Student: What is the target, and where does the binder sit on it?

Tutor: It is the TnpV protein from Lachnospiraceae, or possibly one domain of it. The site is a mostly helical surface that mixes hydrophobic and charged side chains and extends to the end of the chain. All structures and outcomes here are computed predictions, untested by experiment.

Student: The target sequence is: MDYLKQHRRVTYLNLLTSGRLNSYPADIDRQAQERLERLIEGMKQAQGITERLKAENALEWVGRMNNIRACAREIVNEEIVYMD

The starting minibinder is: SPPNLTPEERAALEALLRARRRLIRKIARPLIRFFRANNGGRVDFPAIEAIIMDVIDRLIERKLGDQSEEIREYARRRLRRYLRRLLREERSQ

Co-folded model of the target and the binder:
Amino acid sequence: MDYLKQHRRVTYLNLLTSGRLNSYPADIDRQAQERLERLIEGMKQAQGITERLKAENALEWVGRMNNIRACAREIVNEEIVYMD
Amino acid sequence: SPPNLTPEERAALEALLRARRRLIRKIARPLIRFFRANNGGRVDFPAIEAIIMDVIDRLIERKLGDQSEEIREYARRRLRRYLRRLLREERSQ
């Protein structure tokens, strides 16, 4: 346990000096964006949201997409909170 | 069948599973509300199960990625069973 903590401190400092620590938060943000997109696509398919709906009734399509995005953001936020 | 674990390892795994059960409940409620509001009042429970299982799979990779396939699959089966029970209870309400 103490050995792992010390190794994590050394690794942290090496990442900081190499610039890799800055990419680690970016990897988490990228994973969150990919997760959000996957959720949005799954919810679109479950609701039957199609390009035809977008073409025929753009206002309805926008409203449904906004609702989907809001729900997906709530889910991703809960996922992140419970990751730690 | 549960994997062979020390008592300490099993306690840690069970604590993780309890925390993930709480997460499942917190995600399922907004999804059910979303379908009721946006799907003519019908709730597509198979779609909800698929969405939540994708969350579970990513959580297992993140928290248990360094564990054996046996442990990861056991955790997955436990959480899927819980999710299916939860959705059955929500369907009957």

How do they meet?

Tutor: On the binder's first helix, Ile27, Leu31 and Phe34 cover a patch around target Met43 and Ile75, while Leu23 and Lys26 lie against target Glu78 and Tyr82. On its second helix, Asp54 forms salt bridges with target Arg35 and Arg38.

Student: Let's compare each design with the best so far, the incumbent. What does the binder substitution Arg22Met do?

Tutor: Predicted affinity is about the same, so the starting design stays. On the first helix, arginine rests against target Tyr82, whereas methionine only grazes it. That contact seems dispensable.

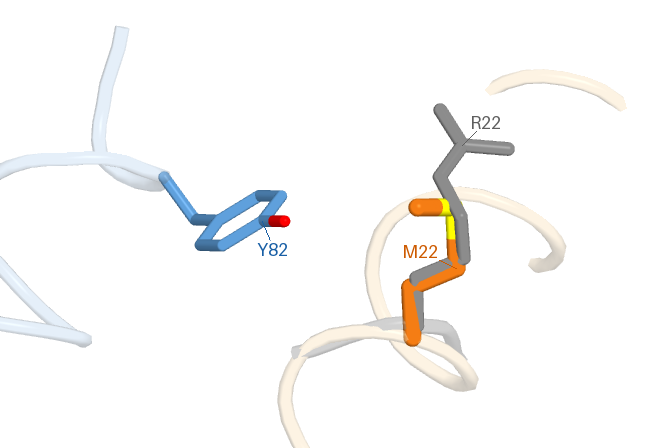
Arg22Met is shown beside target Tyr82, with the old side chain gray, the new one orange and the target blue. Each close-up shows one of several predicted models, with close polar atoms joined by dashes; some don't hold up in repeat predictions, and the text doesn't count them.

Student: What about Val55Thr?

Tutor: It is predicted to strengthen binding and becomes the incumbent. Valine on the second helix packs against target Glu79. Threonine, similar in size, keeps that packing and adds a hydrogen bond, so its hydroxyl probably suits the carboxylate better. The pose also shifts, bringing binder Glu9 and Leu13 against target Tyr12 and Leu15.

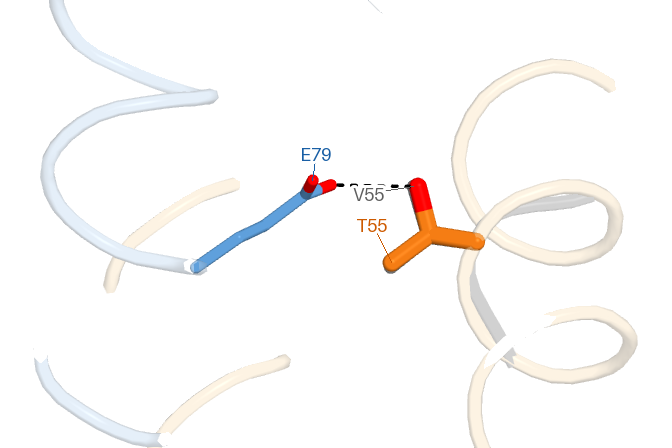
Val55Thr is shown with target Glu79, the old binder overlaid on the new pose.

Student: And Leu31Val together with Arg62Val?

Tutor: Predicted affinity falls, and neither is kept. Valine at 31 still touches target Ile75 but no longer reaches Met43. On the second helix, valine at 62 loses arginine's hydrogen bond to target Gln31 and most of its contact with Met83. Either shortening could be responsible, and the pose moves too.

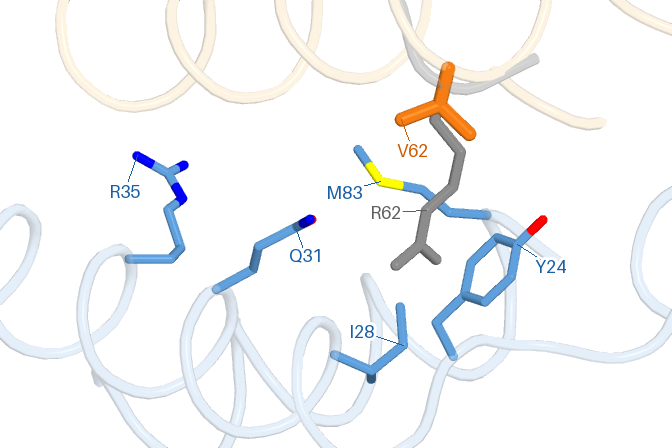
Arg62Val appears among target Tyr24, Ile28, Gln31, Arg35 and Met83.

Student: How does Gln67Glu fare?

Tutor: Predicted binding hardly changes, and the incumbent stays. This loop glutamine only brushes target Asn14, and glutamate finds no lasting partner. The shifted pose drops the contacts with target Tyr12 and Leu15, which suggests they count for little.

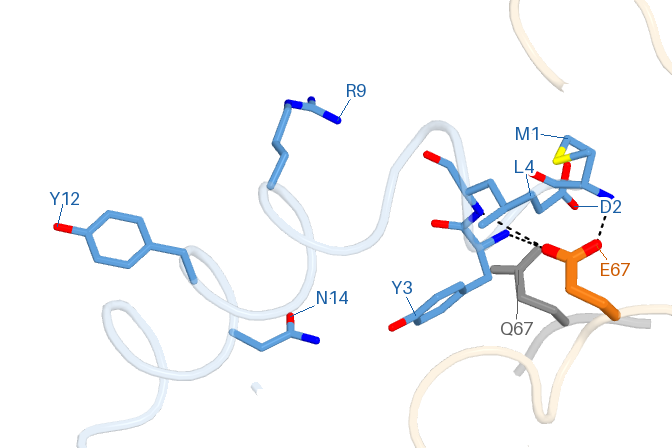
Gln67Glu is drawn with target residues including Arg9, Tyr12 and Asn14.

Student: What happens with Leu31Ile and Ile51Leu?

Tutor: This design is expected to be a weaker binder and is set aside. Leu51 on the second helix gains packing against target Leu39 and Gly42, plus a backbone hydrogen bond with Arg35. However, Ile31 loses target Met43, and binder Lys26 leaves target Glu78 as the pose shifts. Isoleucine branches closer to the backbone than leucine and may fit position 31 less well, though the pair doesn't isolate that effect.

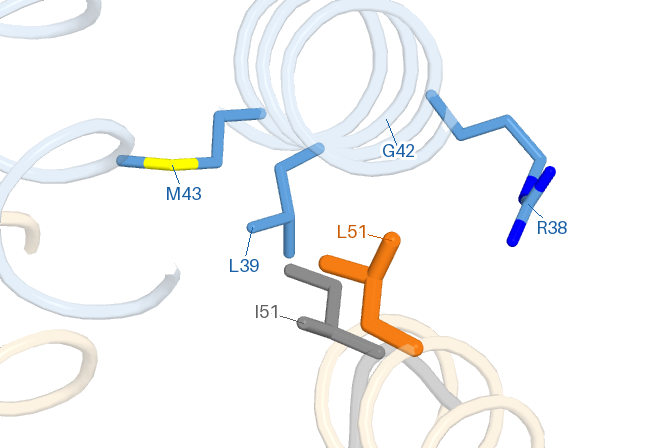
Ile51Leu is shown with target Arg38, Leu39, Gly42 and Met43.

Student: What does Glu9His do?

Tutor: It leaves predicted affinity about level and is not adopted. Glutamate, early in the first helix, lies against target Tyr12, while histidine makes no stable contact. That interaction again looks optional.

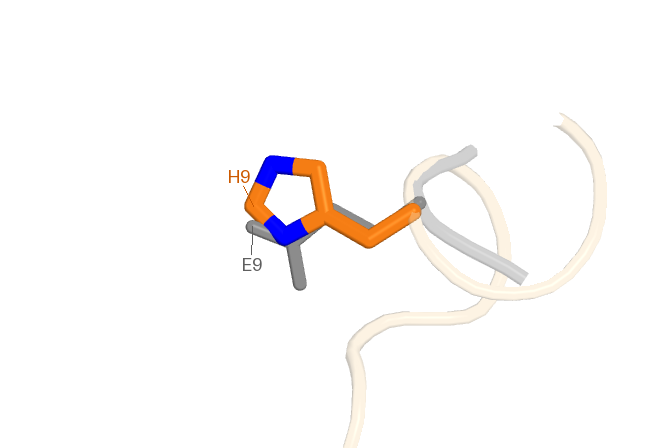
Glu9His is shown with the old binder overlaid on the new pose and no target residue near enough to draw.

Student: And Ala19Leu?

Tutor: It is expected to bind about as well, so the incumbent holds. Alanine on the first helix skims target Tyr82, and the larger leucine packs against it. The pose shifts away from target Tyr12 and Leu15, and the added packing brings no evident net benefit.

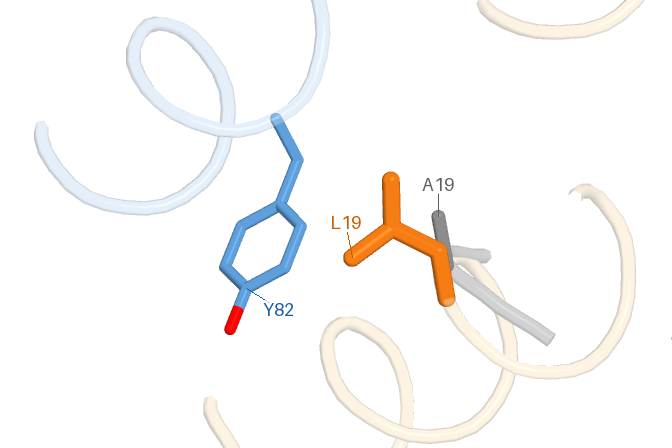
Ala19Leu appears beside target Tyr82.

Student: What comes of Leu64Lys?

Tutor: It is predicted to weaken binding greatly and is discarded. Leucine on the second helix only grazes target Leu15, and the variant cannot be placed reliably, so its contacts are unknown. Perhaps the charge disturbs the binder's own hydrophobic packing, but that is conjecture.

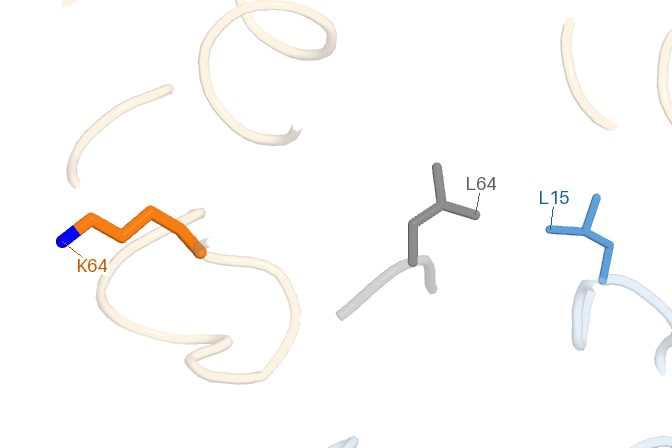
Leu64Lys is shown near target Leu15, with the variant overlaid on the earlier pose.

Student: How about Ala19His?

Tutor: Predicted affinity rises, and His19 joins Thr55 in the incumbent. Its own contacts don't explain why: alanine brushes target Tyr82, and histidine has no steady partner. The benefit may be indirect, since binder Arg20 now hydrogen-bonds to the backbone of target Met83 and Asp84, and binder Leu23 reaches target Met83.

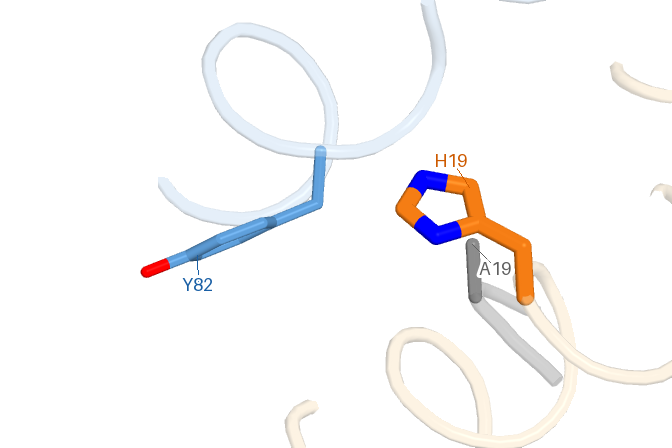
Ala19His is drawn with target Tyr82.

Student: What do Arg20Leu and Asp66Gly do together?

Tutor: Predicted affinity is similar, and neither is carried forward. Leu20 gives up those backbone hydrogen bonds and merely skims target Tyr82, while Gly66 in the loop loses a hydrogen bond to target Asn14. In the shifted pose, binder Arg62 and Lys63 bond to the backbone of target Met83 and Tyr82, respectively, which may compensate.

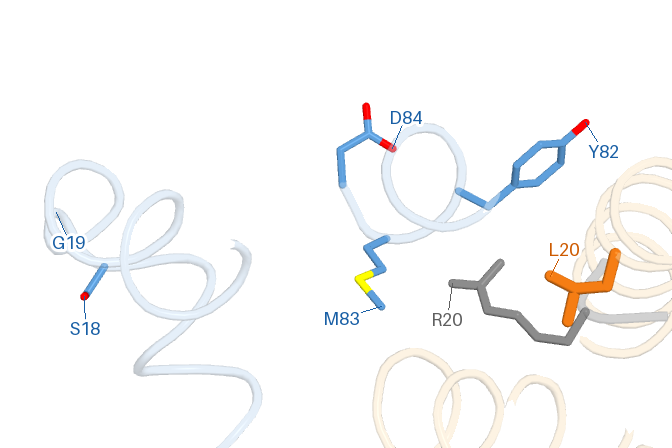
Arg20Leu appears with target Ser18, Gly19, Tyr82, Met83 and Asp84.

Student: And Leu23Phe?

Tutor: It is predicted to diminish binding, so leucine stays. Both side chains touch target Glu78 and Tyr82, but phenylalanine trades Met83 for Glu79. Binder Arg20 also loses its hydrogen bonds to the target's backbone. The bulky ring may fit less comfortably at this end of the site.

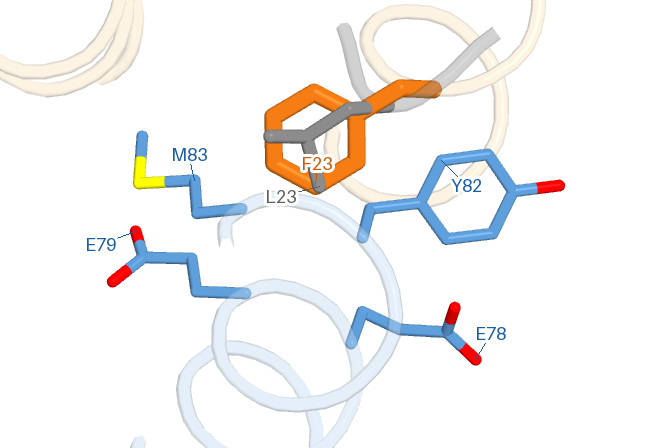
Leu23Phe is shown among target Glu78, Glu79, Tyr82 and Met83.

Student: What is the result of Thr6His?

Tutor: No real change in binding is predicted, and the incumbent remains. This loop threonine scarcely reaches target Arg8, and histidine has no persistent contact, so there seems little to lose.

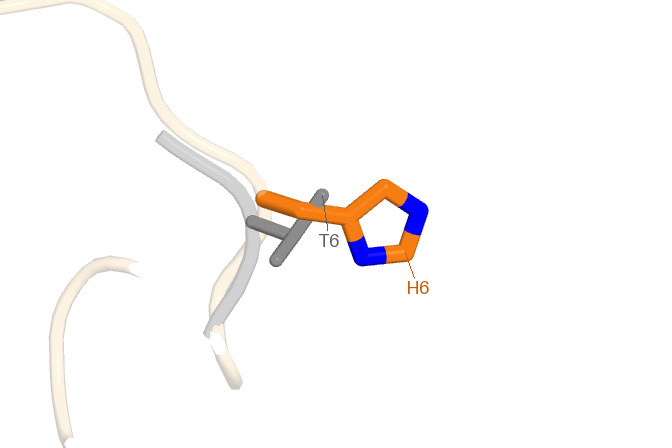
Thr6His is shown with the old binder overlaid on the new pose and no target residue within drawing range.

Student: And Glu9Phe?

Tutor: Predicted affinity holds steady, so glutamate is retained. In this incumbent it only brushes target Arg8, Thr11, Tyr12 and Leu15, and phenylalanine settles against none of them. As with histidine, the position appears peripheral.

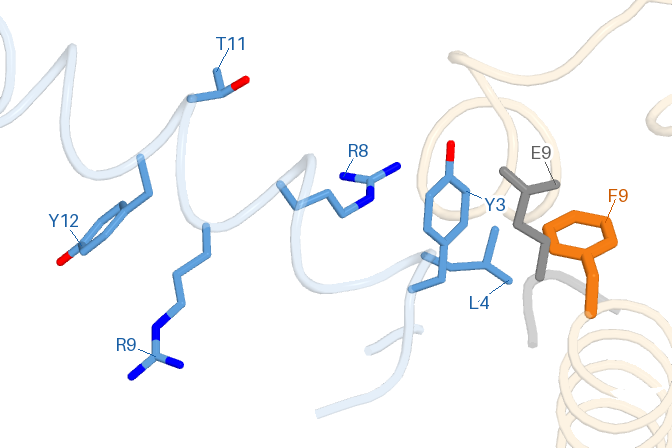
Glu9Phe is drawn with target residues including Arg8, Thr11 and Tyr12.

Student: How does Leu31Met with Asp66Arg turn out?

Tutor: Predicted affinity is lower, and both are dropped. Met31 keeps target Ile75 but loses Met43, and Arg66 loses the hydrogen bond to target Asn14. Every replacement of Leu31 so far forfeits Met43, suggesting that leucine's shape matters, although each comes with another substitution.

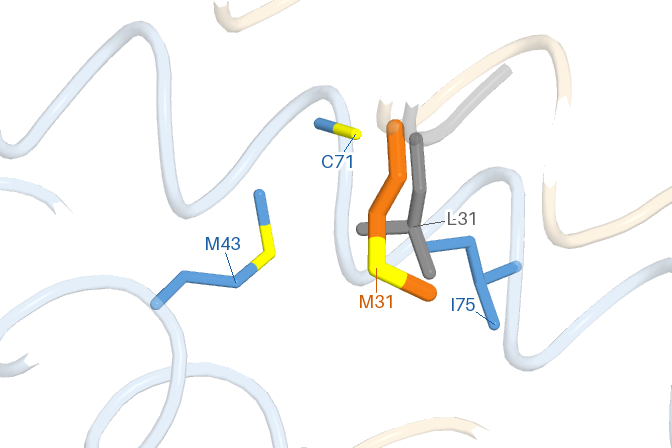
Leu31Met appears with target Met43, Cys71 and Ile75.

Student: What about Arg62Ile?

Tutor: It is predicted to weaken binding, so arginine stays. Here arginine packs against target Met83 and forms a salt bridge with Asp84. Isoleucine, shorter and uncharged, hardly reaches Met83 and cannot make the bridge. Length and polarity probably both help, consistent with the earlier design containing Val62.

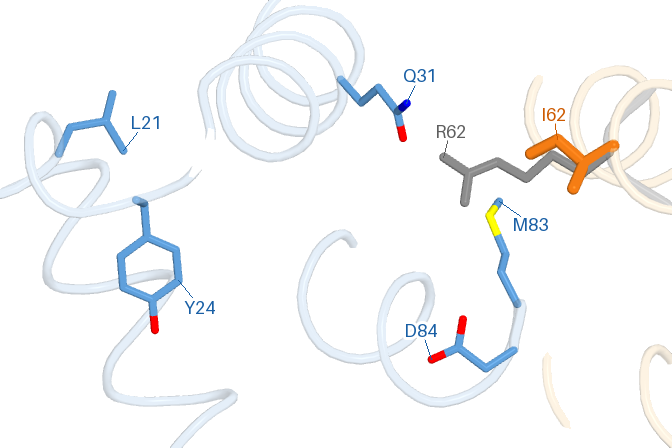
Arg62Ile is shown with target Leu21, Tyr24, Gln31, Met83 and Asp84.

Student: What happens with Arg20Lys and Ile27Arg?

Tutor: Predicted affinity falls sharply, and the pair is rejected. Lys20 bonds to the backbone of target Tyr82 in place of Met83 and Asp84. Arg27 gains a salt bridge with target Glu79 and touches Leu39, but abandons Ile75 as the pose shifts. Putting a charge into a hydrophobic patch plausibly costs more than the bridge repays, though the lysine may contribute.

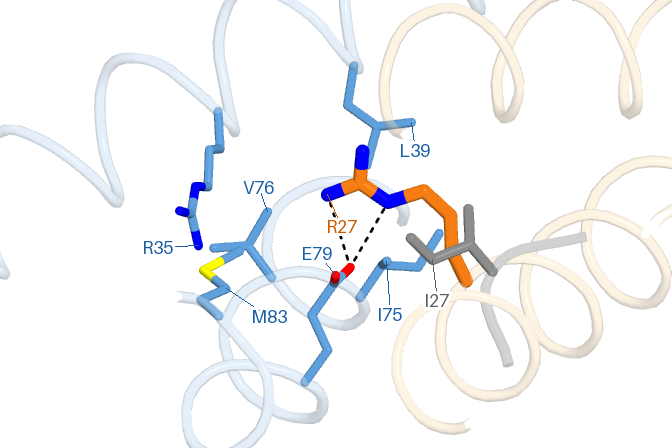
Ile27Arg is drawn among target Arg35, Leu39, Ile75, Val76, Glu79 and Met83.

Student: And Pro30Arg with Asp54Glu?

Tutor: This design is expected to be a much stronger binder and becomes the incumbent. Arg30 keeps proline's contact with target Glu74 and adds Cys71, and removing proline may also steady the first helix. The longer Glu54 preserves the salt bridges to target Arg35 and Arg38 and extends its packing to Arg38. Binder Lys26 gains a salt bridge with target Glu78, although binder Arg20 loses its backbone bonds. Neither substitution can be credited alone.

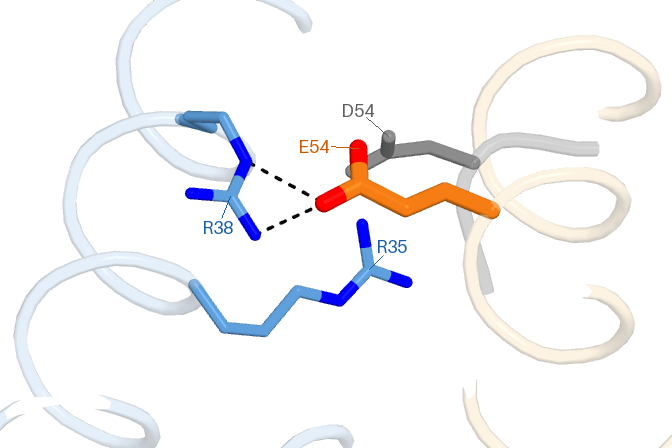
Asp54Glu appears with target Arg35 and Arg38.

Student: What does Asn39Tyr do?

Tutor: It is predicted to diminish binding and is not kept. This loop asparagine lightly touches target Ala46 and Gln47, while tyrosine packs against Gln47. Those contacts don't explain the decline.

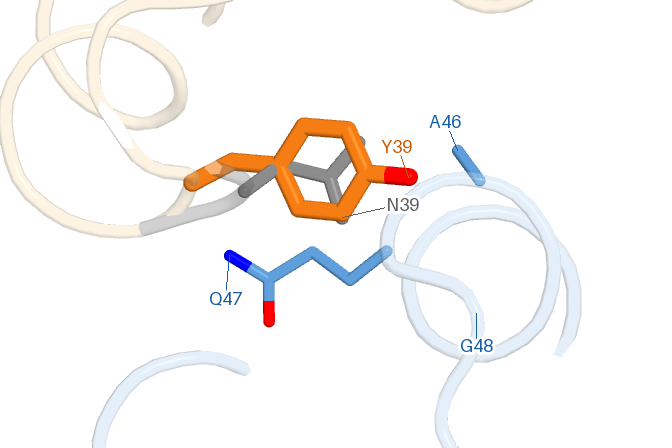
Asn39Tyr is shown beside target Ala46, Gln47 and Gly48.

Student: Which design is best overall?

Tutor: The one carrying Ala19His, Pro30Arg, Asp54Glu and Val55Thr. Its predicted affinity is far higher than the starting design's, and its interface is modelled with confidence.

Its sequence is: SPPNLTPEERAALEALLRHRRRLIRKIARRLIRFFRANNGGRVDFPAIEAIIMETIDRLIERKLGDQSEEIREYARRRLRRYLRRLLREERSQ

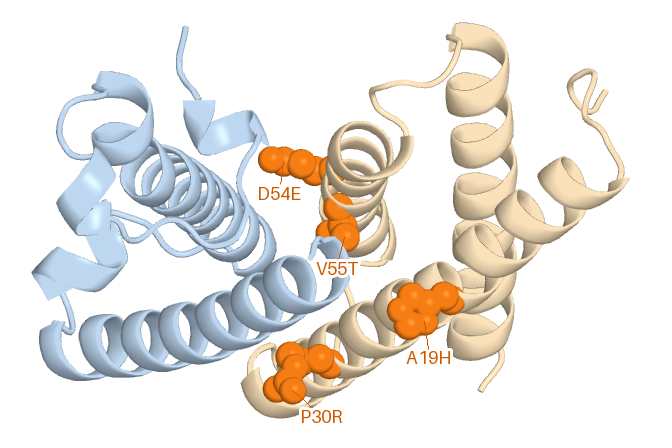
The whole final complex shows the target in pale blue, the binder in pale orange and the substituted side chains as orange spheres.

Student: So what does this target want from a binder?

Tutor: The predictions favor a hydrophobic center, with binder Ile27 on target Ile75, Leu31 spanning target Met43 and Ile75, and Leu23 against target Glu78 and Tyr82. Binder Phe34 also packs broadly, though no design varies it.

Around that center, they favor polar side chains matched to the target's charges: glutamate at 54 for Arg35 and Arg38, a small hydrogen-bonding threonine at 55 for Glu79, and lysine at 26 for Glu78. They also favor long arginines at 62, near target Met83, and at 30, near target Glu74, the latter seen only alongside Glu54. Histidine is preferred at 19, for unclear reasons.

They argue against a charge at binder position 27, lysine at 64, aromatic rings at 23 or 39, a short hydrophobic residue at 62 and, probably, reshaping Leu31. The substitutions at binder positions 6, 9, 22 and 67 make little predicted difference.